The target was ribosome-binding factor A from Opitutaceae, possibly a single domain of the protein.

Target sequence: MSNRTIRIAELVQRELGTYLHTKYKQEAVAITVAGVEVAPDLKTGKVFFSIFGDDETVAERFRWLLRKRGELRRELAKHIKIKHSPDWVFQMDEAINRGNRVLDLLDDIDRADRDREKETNE

Starting nanobody (numbered sequentially, not by an antibody scheme): QVQLQESGGGLVQAGGSLRLSCAASGNTMSNGSRGWYRQAPGKEREFVAAIDIDGNAAYADSVKGRFTISRDNAKNTVYLQMNSLKPEDTAVYYCASSPERYWGQGTQVTVSS

All structures and binding outcomes described here were computed, and none was measured.

The binder mutant N56→Y + E100→M was predicted to stabilize the complex greatly and replaced the starting design as the reference. In CDR2, N56 had lain against target V29, and the tyrosine extended this contact to K25. In CDR3, E100 had lacked a steady partner, whereas the methionine met target F52, which binder S98 no longer contacted. Both new side chains plausibly buried more nonpolar surface, but their contributions could not be separated.

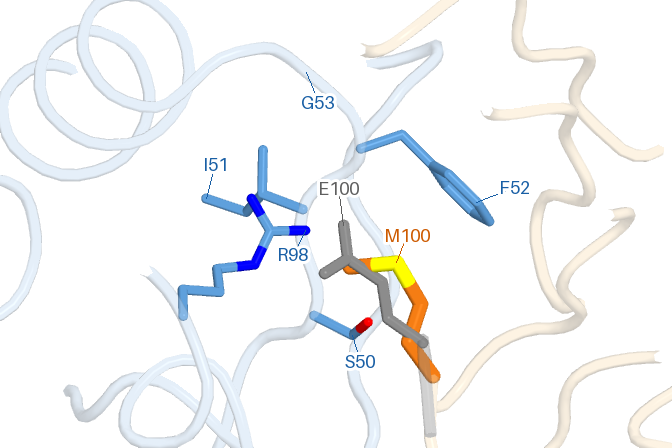
Binder mutation E100→M beside target S50, I51, F52, G53 and R98, with the old side chain in gray, the new one in orange and target residues in blue. In every panel, a dashed line is a polar contact in that particular model; the text goes by what most predictions agree on, which may be fewer bonds.

D52→F, in CDR2, was computed to be strongly unfavorable and was discarded. The aspartate had hydrogen-bonded to target H21 and rested against H21 and V29. The mutant could not be placed on the target with confidence, so its contacts were unknown. Phenylalanine cannot supply that hydrogen bond and may also have been too large for the site.

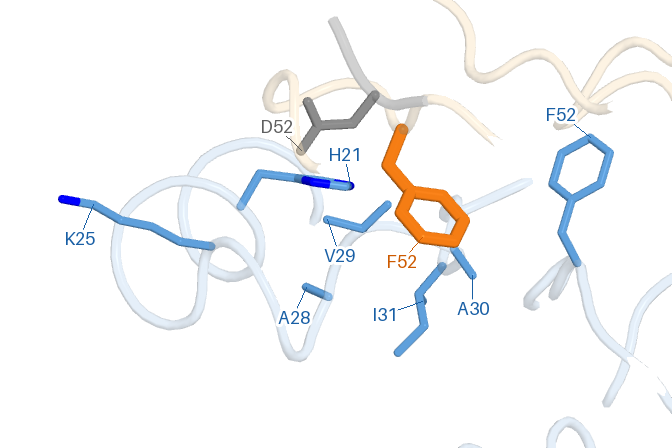
D52→F laid onto the reference pose, with target H21, K25, A28, V29, A30, I31 and F52.

S98→G, in CDR3, was predicted to be beneficial and became the new reference. The serine had touched and hydrogen-bonded to target T32, while the glycine formed a backbone hydrogen bond to target S50. Removing the side chain probably let the loop's main chain approach this target strand more closely.

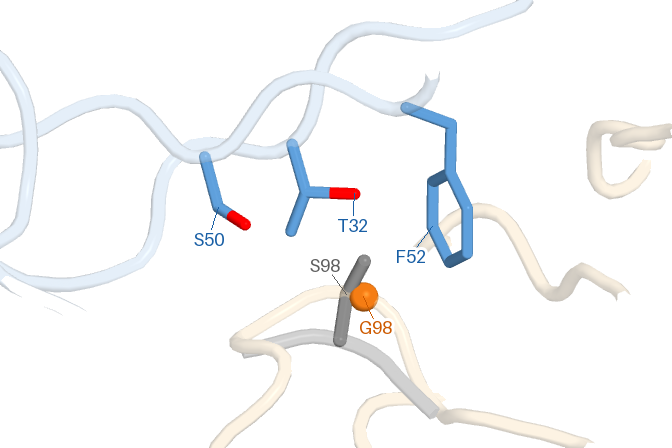
S98→G with target T32, S50 and F52.

The CDR1 mutant G32→I + S33→P scored below the reference and was not retained. Isoleucine made fuller contact with target T32 than glycine had. Proline lay against target H21, I31 and F52, but lacked the serine's hydrogen bonds to the V29 backbone and to T32. Binder M29 also lost contact with target T32, and binder D52 no longer rested on H21. The added nonpolar contact apparently did not offset the other changes, although neither mutation could be blamed individually.

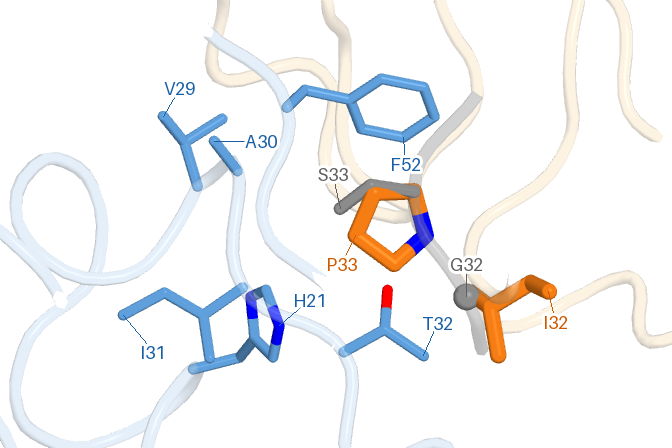
G32→I + S33→P, with the reference binder laid onto the new pose, beside target H21, V29, A30, I31, T32 and F52.

G98→L + P99→A, in CDR3, was predicted to destabilize the complex severely and was rejected. Leucine only grazed target T32, A34 and S50, and the backbone hydrogen bond from G98 to S50 disappeared. Alanine met S50 and F52, where proline had made only marginal target contacts. Binder W103 reached target I96, but M100 left target F52 and M29 left T32. A bulky residue at position 98 may have displaced the loop, though the alanine could also have contributed.

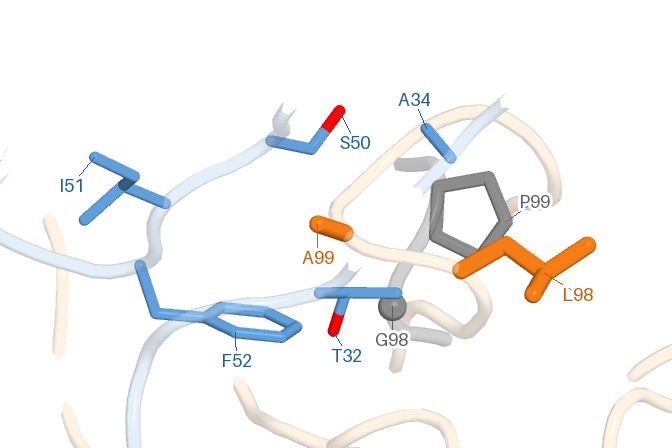
G98→L + P99→A with target T32, A34, S50, I51 and F52.

I51→Y, in CDR2, was predicted to be highly deleterious and was dropped. The isoleucine had only brushed target V29, yet no reliable pose emerged for the mutant. The contacts did not explain this result. Position 51 usually faces the nanobody core, so a tyrosine may have distorted the support for CDR2.

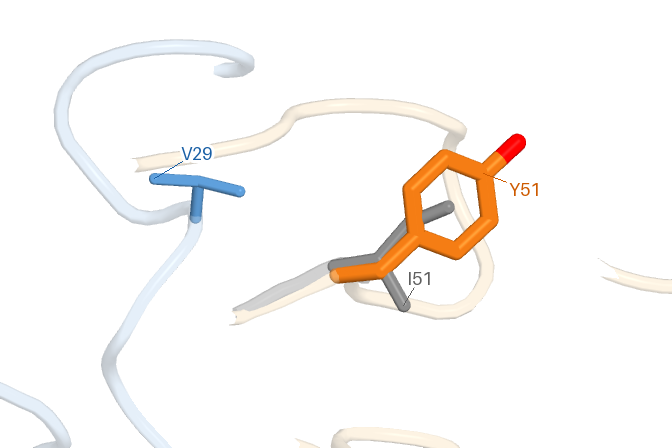
I51→Y laid onto the reference pose, with target V29.

N31→Y, in CDR1, was predicted to be neutral, and the reference stood. The asparagine had skimmed target R14, G17, T18 and H21, and the tyrosine made similarly faint contact with Q13. Binder M29 lost its contacts with target Q13 and T32 at no evident cost, suggesting that this edge of the interface contributed little.

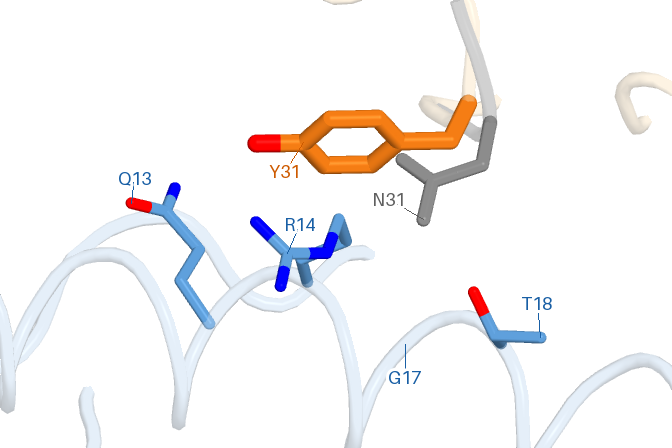
N31→Y with target Q13, R14, G17 and T18.

The CDR1 mutant S33→P + R34→M scored about level with the reference and was not adopted. Proline again gave up the serine's hydrogen bonds, this time lying along target A30, I31, T32 and F52. Methionine, like arginine, hardly reached F52. Binder P99 gained contact with target T32, while M29 lost Q13 and T32 and D52 no longer rested on H21. Proline could thus be tolerated at position 33, which cast suspicion on G32→I in the earlier pair without establishing it as the cause.

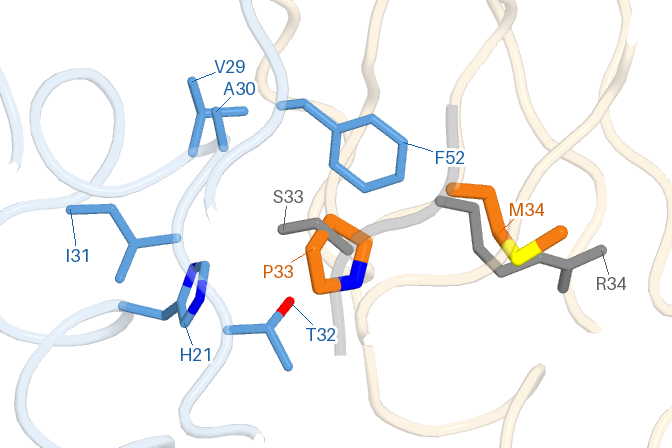
S33→P + R34→M with target H21, V29, A30, I31, T32 and F52.

S33→N was computed to be unfavorable, so the serine was kept. Asparagine preserved the contact with target F52 and hydrogen-bonded to T32 and to the backbone of both V29 and I31. Binder M29 lost Q13 and T32, but the same loss had occurred in neutral mutants. The contacts therefore offered no clear explanation, and extra hydrogen bonding did not guarantee a better prediction.

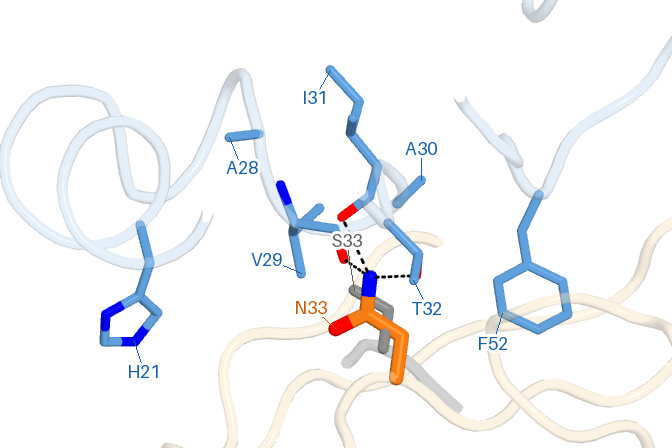
S33→N with target H21, A28, V29, A30, I31, T32 and F52.

D54→T + A58→M, in CDR2, was predicted to be neutral and was set aside. Threonine reached target H21, where the aspartate had had no steady partner, and methionine covered V29 and A30, where alanine had only grazed V29. Binder I53 also met H21. However, D52 lost its hydrogen bond to H21, and M29 lost target Q13 and T32. These gains and losses may have cancelled.

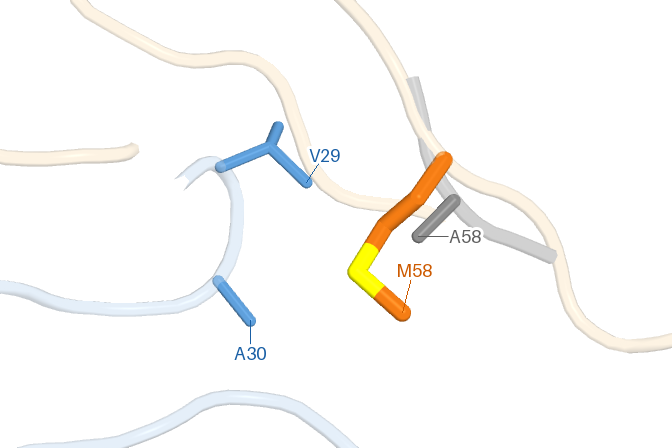
A58→M with target V29 and A30.

G35→W + A96→I, spanning CDR1 and CDR3, scored far below the reference and was discarded. Binder A96 had lain against target F52, and G35 had been at the limit of contact with it. The mutant yielded no dependable pose. These small residues probably left room for the target's aromatic ring, and enlarging one or both may have filled that space.

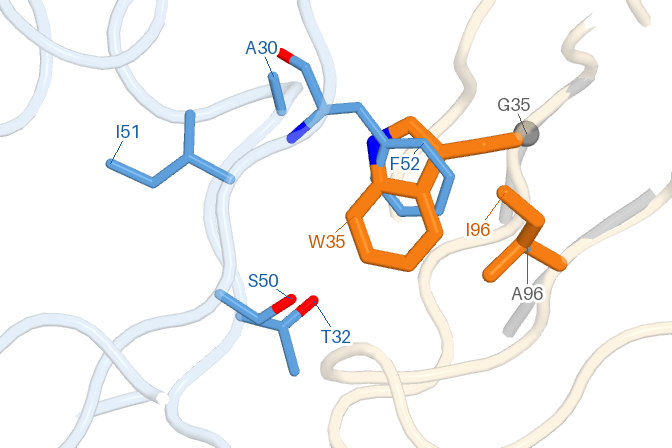
G35→W + A96→I laid onto the reference pose, with target A30, T32, S50, I51 and F52.

P99→T, in CDR3, was predicted to stabilize the complex and was carried forward as the reference. Proline had only skimmed target T32, A34, S50 and D93. Threonine settled against A34 and formed a backbone hydrogen bond to S50, while binder G98 gained one to T32. M29 lost Q13 and T32, and D52 no longer rested on H21. Unlike proline, threonine has a backbone NH and a less constrained main chain, which may have improved pairing with the target strands. Alanine shares these features, but had been tested only alongside L98.

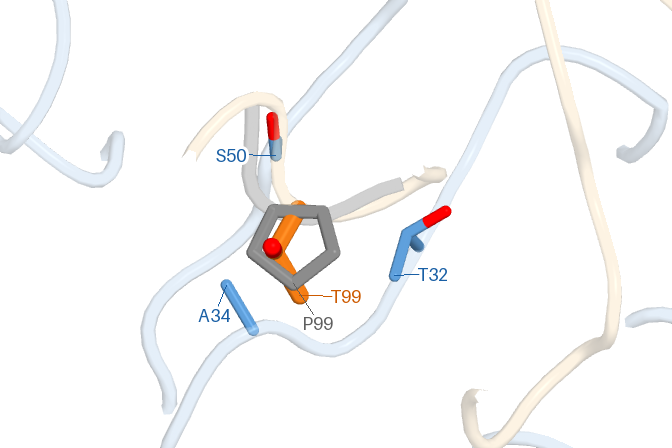
P99→T with target T32, A34 and S50.

Y56→D, in CDR2, was predicted to be deleterious and was not kept. The tyrosine had spanned target K25, Q26 and V29, whereas aspartate reached only V29 and formed no salt bridge with K25. Binder D52 regained close contact with H21, and M100 lost contact with target S50. Together with the similarly short reach of the original asparagine, this suggested that the patch suited a broad ring better than a small polar or acidic group.

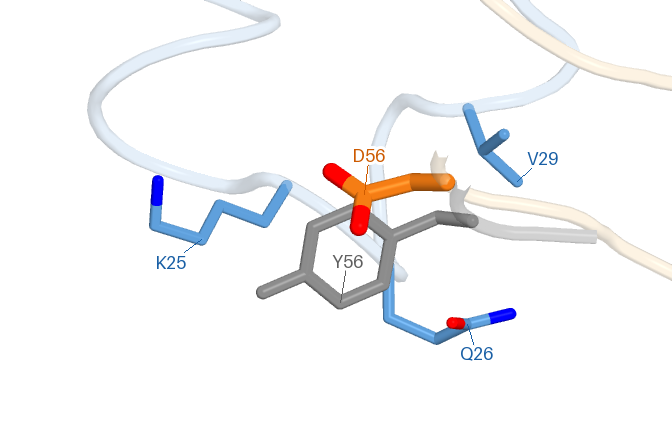
Y56→D with target K25, Q26 and V29.

I53→P, in CDR2, was computed to be neither favorable nor unfavorable, leaving the reference unchanged. Proline touched target H21, while isoleucine had had no persistent target contact. Binder D52 lost its hydrogen bond to H21, and A96 lost contact with target F52. That hydrogen bond thus appeared dispensable when another residue met H21, so its loss alone might not account for the D52→F result.

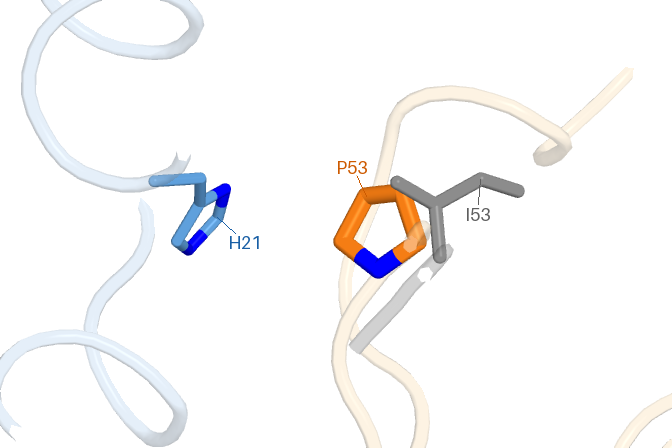
I53→P with target H21.

R34→M alone, in CDR1, was predicted to be neutral and was not taken up. Both side chains made only marginal contact with target F52, and binder A96 lost its contact with that residue. The positive charge at position 34 seemed to matter little to the interface.

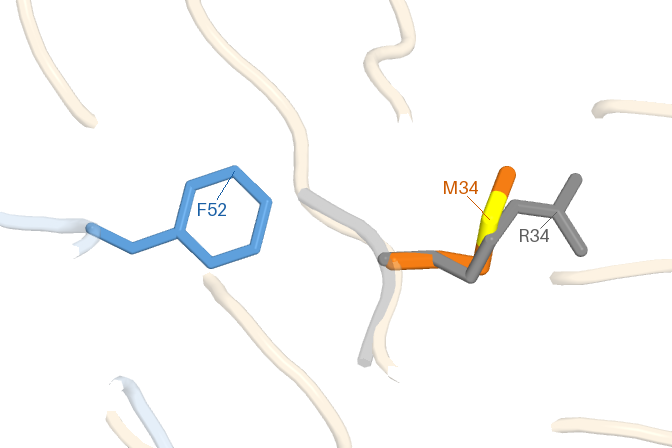
R34→M with target F52.

D54→Y + A57→T, in CDR2, scored about the same as the reference and was not retained. Tyrosine added contacts with target H21 and T22, and threonine preserved the alanine's backbone hydrogen bond to Q26, as expected for a main-chain interaction. Binder D52 regained close contact with H21, but Y56 lost Q26. As in the mutant containing T54, reaching H21 from this position brought no net predicted gain.

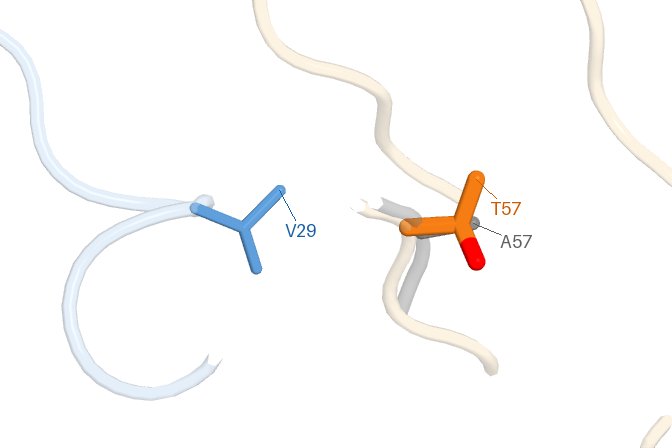
A57→T with target V29.

The best design carried N56→Y + S98→G + P99→T + E100→M. It scored far above the starting nanobody, and its interface was modelled with confidence.

Final sequence: QVQLQESGGGLVQAGGSLRLSCAASGNTMSNGSRGWYRQAPGKEREFVAAIDIDGYAAYADSVKGRFTISRDNAKNTVYLQMNSLKPEDTAVYYCASGTMRYWGQGTQVTVSS

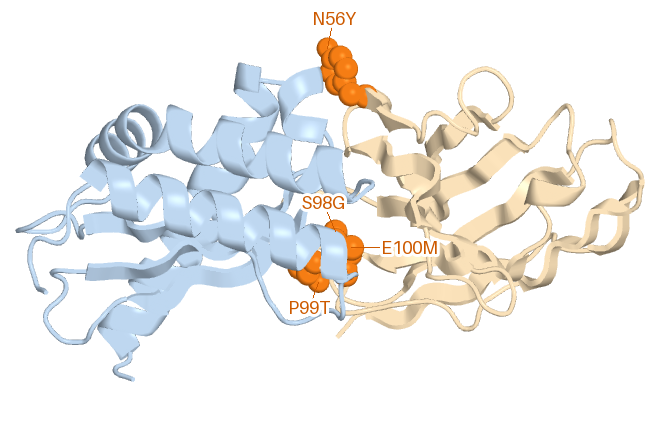
The final complex, with the target in pale blue, the binder in pale orange and side chains that differ from the start as orange spheres.

Overall, the predictions favored a binder that enclosed target F52 without crowding it. Binder Y37, F47 and M100 supplied aromatic and flexible nonpolar surfaces, while the small S33, A50 and A96 completed the pocket. Y37 also hydrogen-bonded to the backbone of target G53, and M100 extended to target S50, I51 and I96. In CDR3, glycine at 98 and threonine at 99 were favored, with backbone hydrogen bonds from G98 to target T32 and S50 and from T99 to S50. R101 formed a salt bridge with target D93, although it was never varied.

Across target K25, Q26 and V29, the predictions favored an aromatic residue at binder position 56, beside the backbone hydrogen bond from position 57 to Q26. Small polar side chains suited position 52, facing target H21, and position 33, facing the V29 backbone. Changes to avoid were aromatic residues at binder positions 51 and 52, aspartate at 56, asparagine at 33, and the pairs I32 with P33, W35 with I96, and L98 with A99. Added contacts around target H21 gave no predicted advantage.